# Fitting a two-helix minibinder to ribosomal protein uL10

This site on large ribosomal subunit protein uL10, from Candidatus Curtissbacteria, poses a problem of mixed chemistry. A long helical stretch presents leucines, isoleucines and valines, while the surface beside it mixes aromatic rings with carboxylates. A binder has to cover the greasy part without stranding charges away from water.

Target sequence: MDKPKKTNLELKKEKVLEIAKKVEKAKTIVFANYHGLSASQISELREKVKEGGGELIVAKNTLISRAMSINHLPVTTNQLAGPTATLLAYEDEIAPIKKAADSAKNLDFPKFKFGFFGRDFLDMEAVENLAKILPKEVLQAKVVGSLSSPIYGIVGVLSANIRNLISVLDQKAKAN

The starting binder has 64 residues and lays two helices against the site.

Starting sequence: SERERKELQRMLSSMQEQQAELSRALDAFRRNNPDPELERKAESMLQVVAVVIAELERQIEENQ

All structures and outcomes here are model predictions, with no measurement behind them. Swaps are always in the binder, and each step is made from the running best and compared with it.

## Step 1

Gln18 to Tyr, Leu22 to Phe and Ala42 to Glu together rank far worse. Originally, Gln18 hydrogen-bonds to target Ser159, and Leu22 lies against target Ile162, Leu165 and Ile166. Two rings on the first helix may crowd this surface, but the variant cannot be placed reliably.

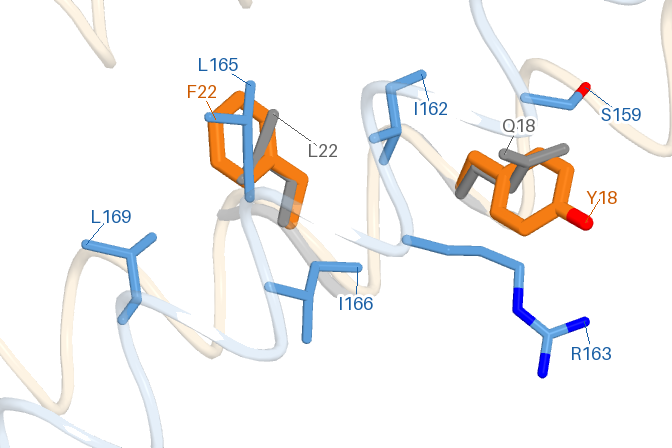
Leu22 to Phe and Gln18 to Tyr near target Ser159, Ile162 and Ile166, with old side chains gray, new ones orange and target residues blue. These views use one predicted model apiece and draw its polar contacts as dashes; only those that persist from model to model count as bonds in the text.

## Step 2

Phe29 to Trp, Lys41 to Tyr and Val49 to Pro are predicted to be harmful. Phe29 normally covers target Leu169 and Lys172, Val49 meets target Ile162, and Lys41 is peripheral. The new arrangement is uncertain, though proline could distort the second helix.

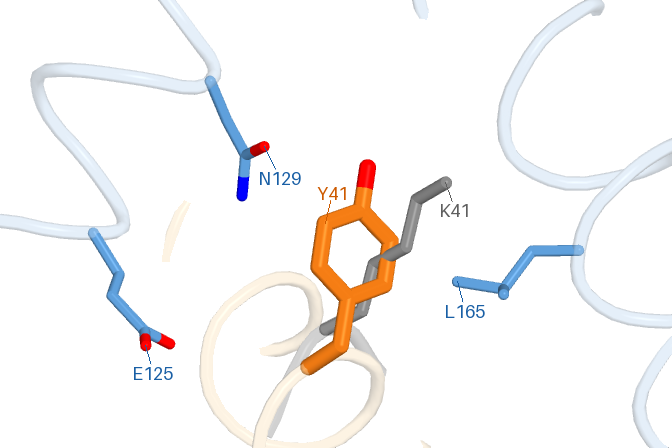
Lys41 to Tyr, overlaid on the earlier pose, near target Glu125, Asn129 and Leu165.

## Step 3

Pairing Leu22 to Asn with Val49 to Ala is expected to reduce affinity sharply. Both original residues touch target Ile162, one from each helix. No dependable structure emerges, but an amide would probably find few partners on this aliphatic patch.

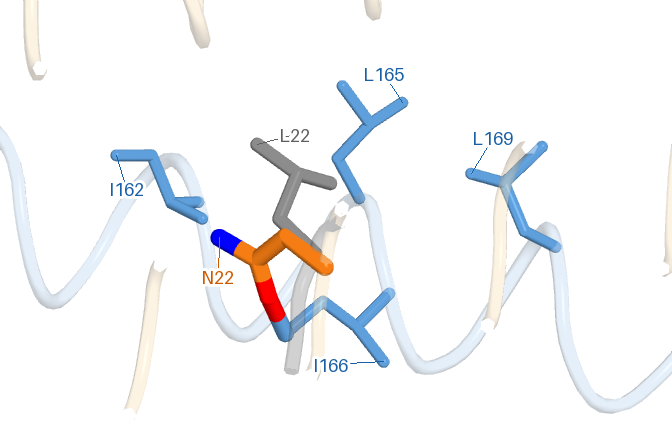
Leu22 to Asn beside target Ile162, Leu165 and Ile166.

## Step 4

With Leu26 to Ile, Leu38 to Ile and Arg58 to Tyr, the design ranks worse. Both leucines rest on target Leu169, while Arg58 only grazes target Phe117. Isoleucine branches nearer the backbone and may fit less comfortably, although the new contacts are unresolved.

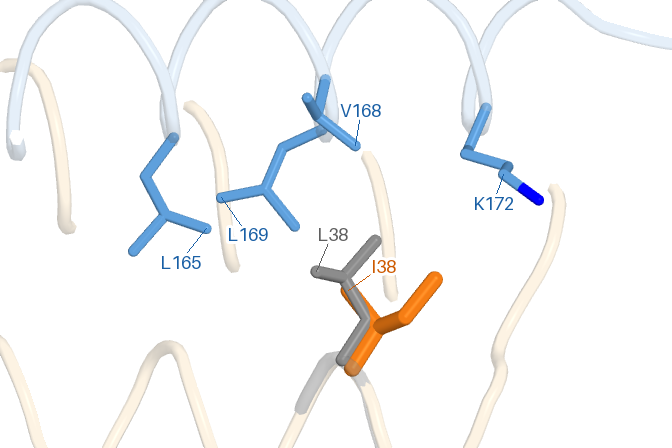
Leu38 to Ile, overlaid on the earlier pose, near target Val168, Leu169 and Lys172.

## Step 5

Leu38 to Gln plus Leu56 to Met is predicted to be harmful. These leucines sit toward opposite ends of the second helix, Leu38 on target Val168, Leu169 and Lys172, and Leu56 on target Ile151 and Val155. Glutamine may be too polar for its patch, but the model is too uncertain to say.

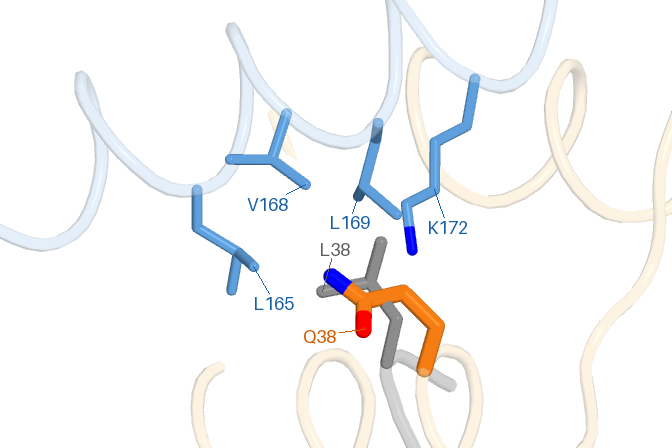
Leu38 to Gln beside target Val168, Leu169 and Lys172.

## Step 6

The combination of Leu26 to Gly, Val49 to Gln and Arg58 to Glu ranks worse. Glycine removes a side chain that touched target Leu169, and glutamine replaces a nonpolar neighbour of target Ile162. Either could matter, and the variant settles into no clear position.

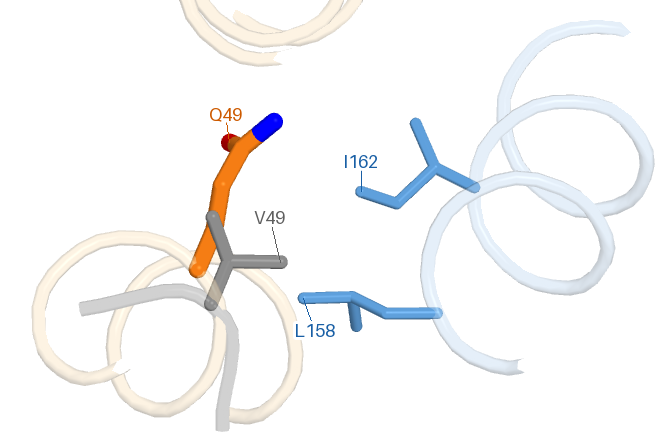
Val49 to Gln near target Leu158 and Ile162.

## Step 7

Leu8 to Met, Ser44 to Arg and Leu56 to Phe are expected to reduce affinity. The leucines cover target Ile151, Tyr152 and Val155, and Ser44 hydrogen-bonds to target Asn129. Arginine may be too long for the serine's place, a guess given the unreliable geometry.

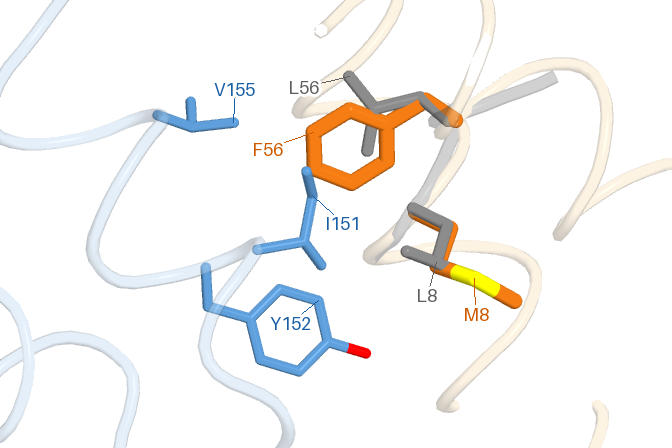
Leu56 to Phe and Leu8 to Met, overlaid on the earlier pose, near target Ile151, Tyr152 and Val155.

## Step 8

Glu7 to Arg with Val49 to Ala is predicted to be harmless, ranking about the same, and is not kept. Arg7 reaches target Tyr152 where glutamate had no steady partner, while Ala49 largely withdraws from target Ile162. Tolerance of this alanine suggests that Asn22 is the greater liability in step 3, unless Arg7 is compensating here.

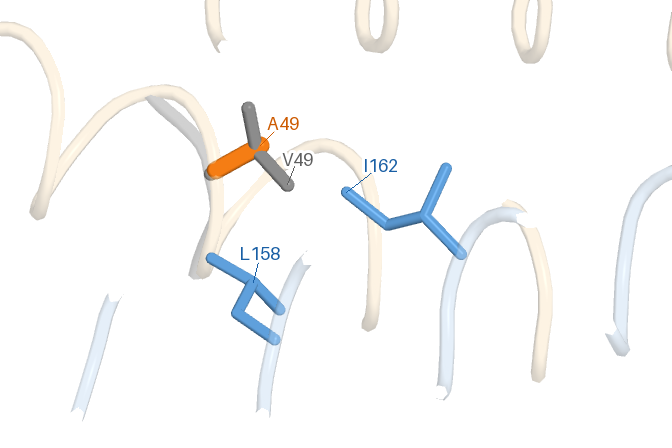
Val49 to Ala near target Leu158 and Ile162.

## Step 9

Ala42 to Leu, Leu56 to Glu and Gln59 to Lys rank far worse. Ala42 and Gln59 only skim the target, whereas Leu56 lies on its Ile151 and Val155. Burying a carboxylate there would plausibly be costly, though no trustworthy complex shows it.

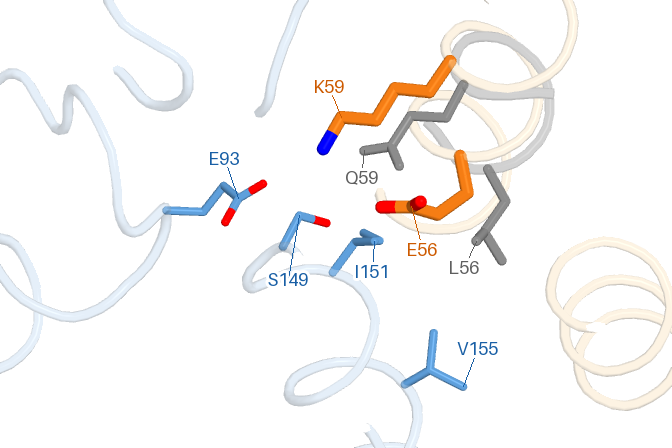
Leu56 to Glu and Gln59 to Lys, overlaid on the earlier pose, near target Ser149, Ile151 and Val155.

## Step 10

Swapping Phe29 to Glu, Arg40 to Tyr and Lys41 to Arg is predicted to be harmful. Tyrosine cannot preserve the salt bridge from Arg40 to target Glu125, and glutamate offers poor cover for target Leu169. Both explanations are tentative, since the variant's placement is doubtful.

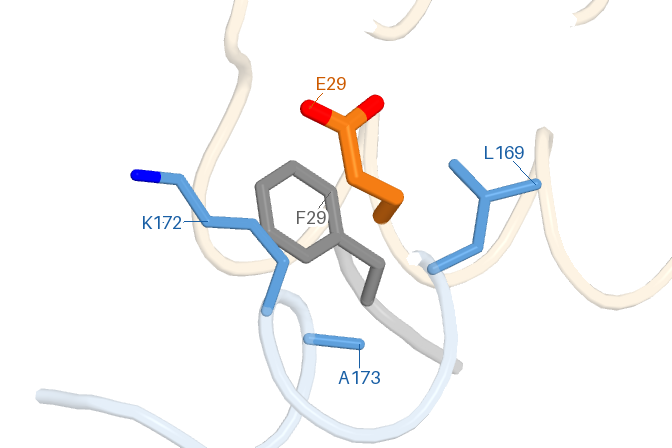
Phe29 to Glu beside target Leu169, Lys172 and Ala173.

## Step 11

Met11 to Leu, Leu26 to Tyr and Glu55 to Met are expected to enhance affinity greatly, and all three enter the running best. Glu55 lay against target Phe117 and Ile151. Met55 keeps the latter and reaches target Glu93 and Ile94, where a flexible, neutral chain probably suits a greasy spot with an acidic rim better than another carboxylate does.

Leu11 retains target Tyr152 but releases Val155, and Tyr26 stays on target Leu169. Binder Ser44 also gains a hydrogen bond to target Asp123. The swaps arrive together, so none can take the credit alone.

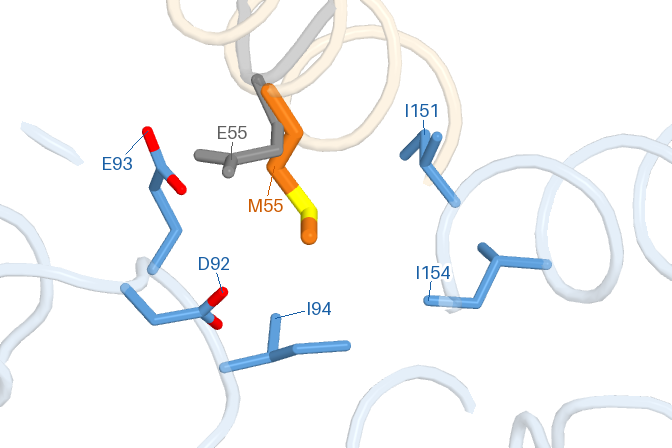
Glu55 to Met, with the old binder overlaid on the new pose, near target Glu93, Ile94 and Ile151.

## Step 12

Glu7 to Tyr, Leu38 to Val and Gln47 to Leu rank far worse. Position 7 touches target Tyr152 either way, but the shorter Val38 scarcely reaches target Val168, Leu169 and Lys172. Leu47 gives up glutamine's hydrogen bond to the target Asp123 backbone and its contacts with Leu122 and Ala126. The second helix seems to loosen in two places.

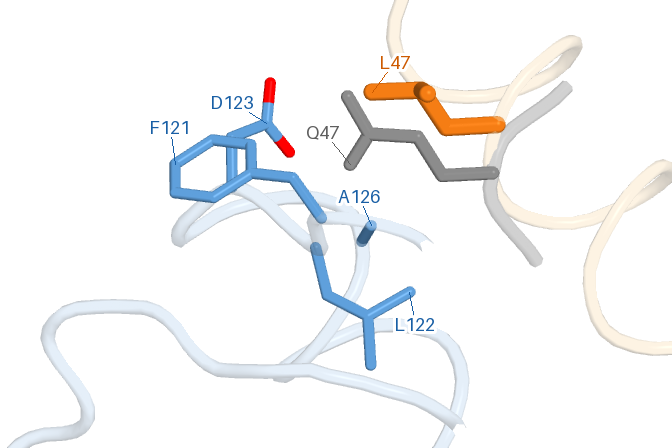
Gln47 to Leu beside target Leu122, Asp123 and Ala126.

## Step 13

Val51 to Leu, Ala54 to Asn and Arg58 to Gly are predicted to be very harmful. Leu51 adds contacts with target Asp120 and Leu122, but Asn54 leaves target Phe117. Glycine erases the salt bridges that Arg58 now makes with target Asp92 and Glu93, and may also soften the helix. Those losses could outweigh any extra packing.

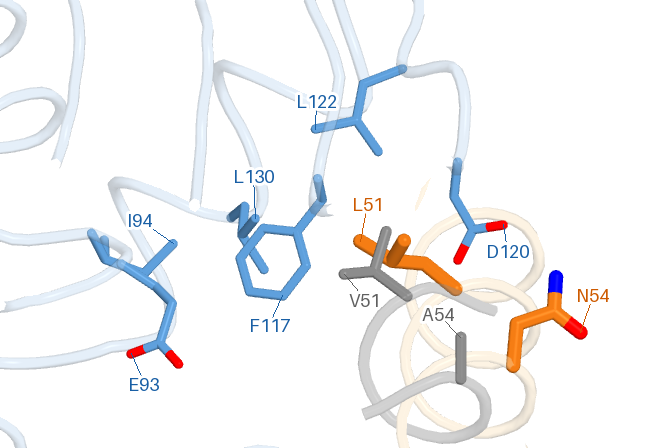
Val51 to Leu and Ala54 to Asn near target Phe117, Asp120, Leu122 and Leu130.

## Step 14

For Leu22 to Ile, Val49 to Ile and Met55 to His, the expected reduction in affinity is large. Ile22 gains target Ile162, while Ile49 loses target Leu158. His55 hydrogen-bonds to target Glu93 and touches Phe117, but abandons Ile94 and Ile151. The new polar bond may be poor payment for that aliphatic packing.

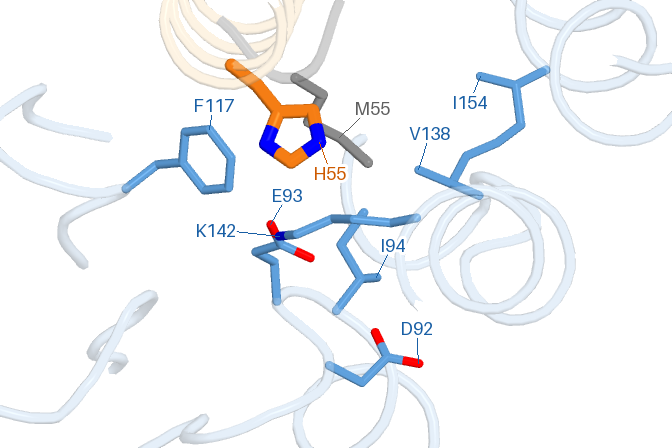
Met55 to His beside target Glu93, Ile94 and Phe117.

## Step 15

Val48 to Asn with Arg58 to Tyr ranks far worse. Val48 nestles among target Ala126, Leu130 and Leu158, whereas asparagine only brushes the last. Tyr58 finds no steady partner to replace the salt bridges to target Asp92 and Glu93. Lost packing and lost charge pairing may both contribute.

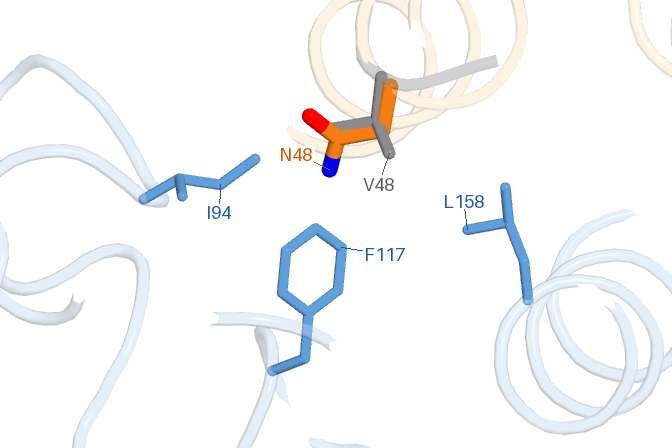
Val48 to Asn, with the old binder overlaid on the new pose, near target Ile94, Phe117 and Leu158.

## Step 16

Phe29 to Leu and Ser44 to Thr are predicted to be helpful, and both join the running best. Thr44 keeps serine's hydrogen bond to target Asp123 and its contacts with Glu125 and Ala126, and now also packs against that aspartate. Leu29 holds target Lys172 but lets go of Leu169. Threonine's extra methyl may improve the fit, though its effect is not isolated.

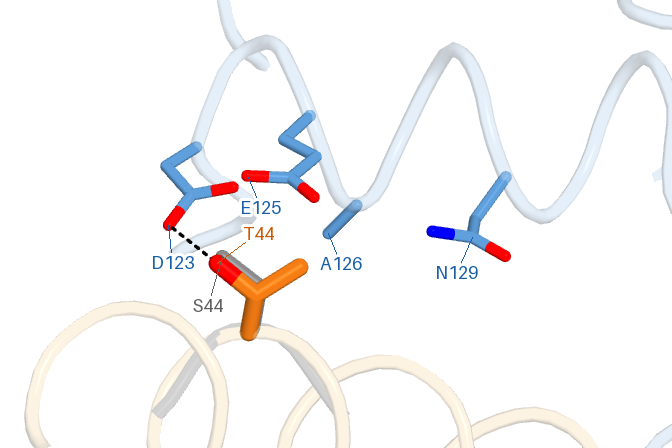
Ser44 to Thr beside target Asp123, Glu125 and Ala126.

## Step 17

Glu7 to Asn and Leu56 to Tyr leave the ranking about level, so the running best stands. Asn7 slips off target Tyr152. Tyr56 preserves leucine's contacts with target Ile151 and Val155 and adds hydrogen bonds to their backbone. A ring apparently fits here, although a gain and a loss could be cancelling.

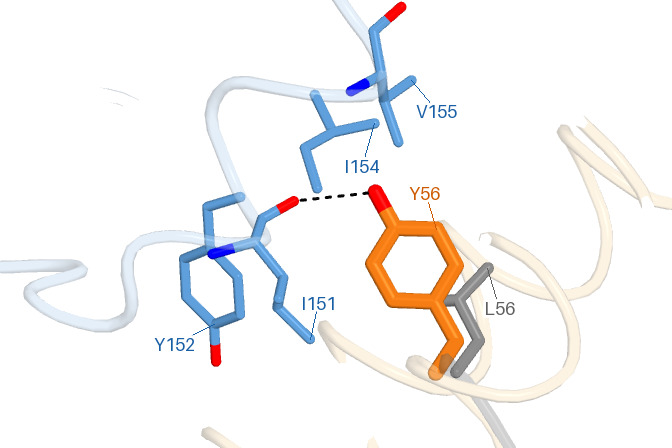
Leu56 to Tyr near target Ile151 and Val155.

## Step 18

Leu11 to Met with Gln18 to Ala ranks worse. The restored methionine regains target Val155, while Ala18 keeps target Ile162 but loses both packing and the hydrogen bond at Ser159. That loss is a plausible cause, but so is undoing a swap from step 11.

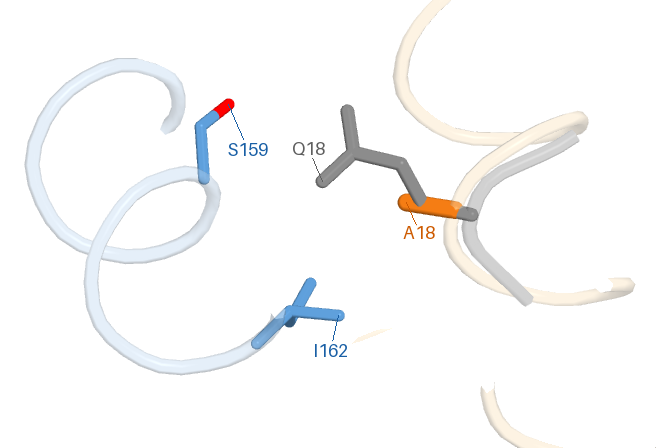
Gln18 to Ala beside target Ser159 and Ile162.

## What this target wants

The best design comes from step 16. It carries Leu11, Tyr26, Leu29, Thr44 and Met55, ranks far better than the start, and has a confidently predicted interface.

Final sequence: SERERKELQRLLSSMQEQQAELSRAYDALRRNNPDPELERKAETMLQVVAVVIAMLERQIEENQ

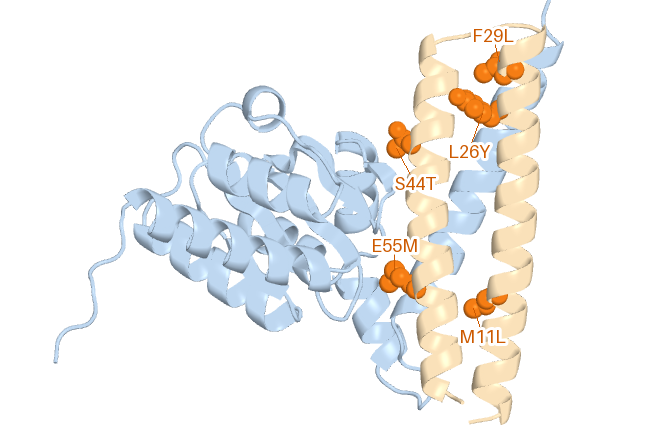
The final complex, with the target pale blue, the binder pale orange and side chains that differ from the start as orange spheres.

The predictions favor a largely aliphatic face along the target's helical stretch from Ile151 to Leu169, supplied by binder Leu8, Leu11, Met15, Leu22, Leu38, Met45, Val48, Val52 and Leu56. At binder position 55, they favor a flexible nonpolar chain that reaches target Ile94 and Ile151. Binder position 7 looks permissive, and alanine at 49 and tyrosine at 56 are tolerated in particular pairings.

Around that face, they favor matched polar groups: binder Gln18 with target Ser159, a small hydroxyl-bearing residue at 44 and glutamine at 47 with target Asp123, and arginines at 40 and 58 with target Glu125 and the Asp92/Glu93 loop respectively.

They disfavor designs that put small polar or charged groups in place of the binder's main hydrophobic contacts, reshape Leu22 or Leu38, strip away those polar partners, or introduce glycine or proline into the helices. Because every step combines swaps, each preference for a single position remains an inference.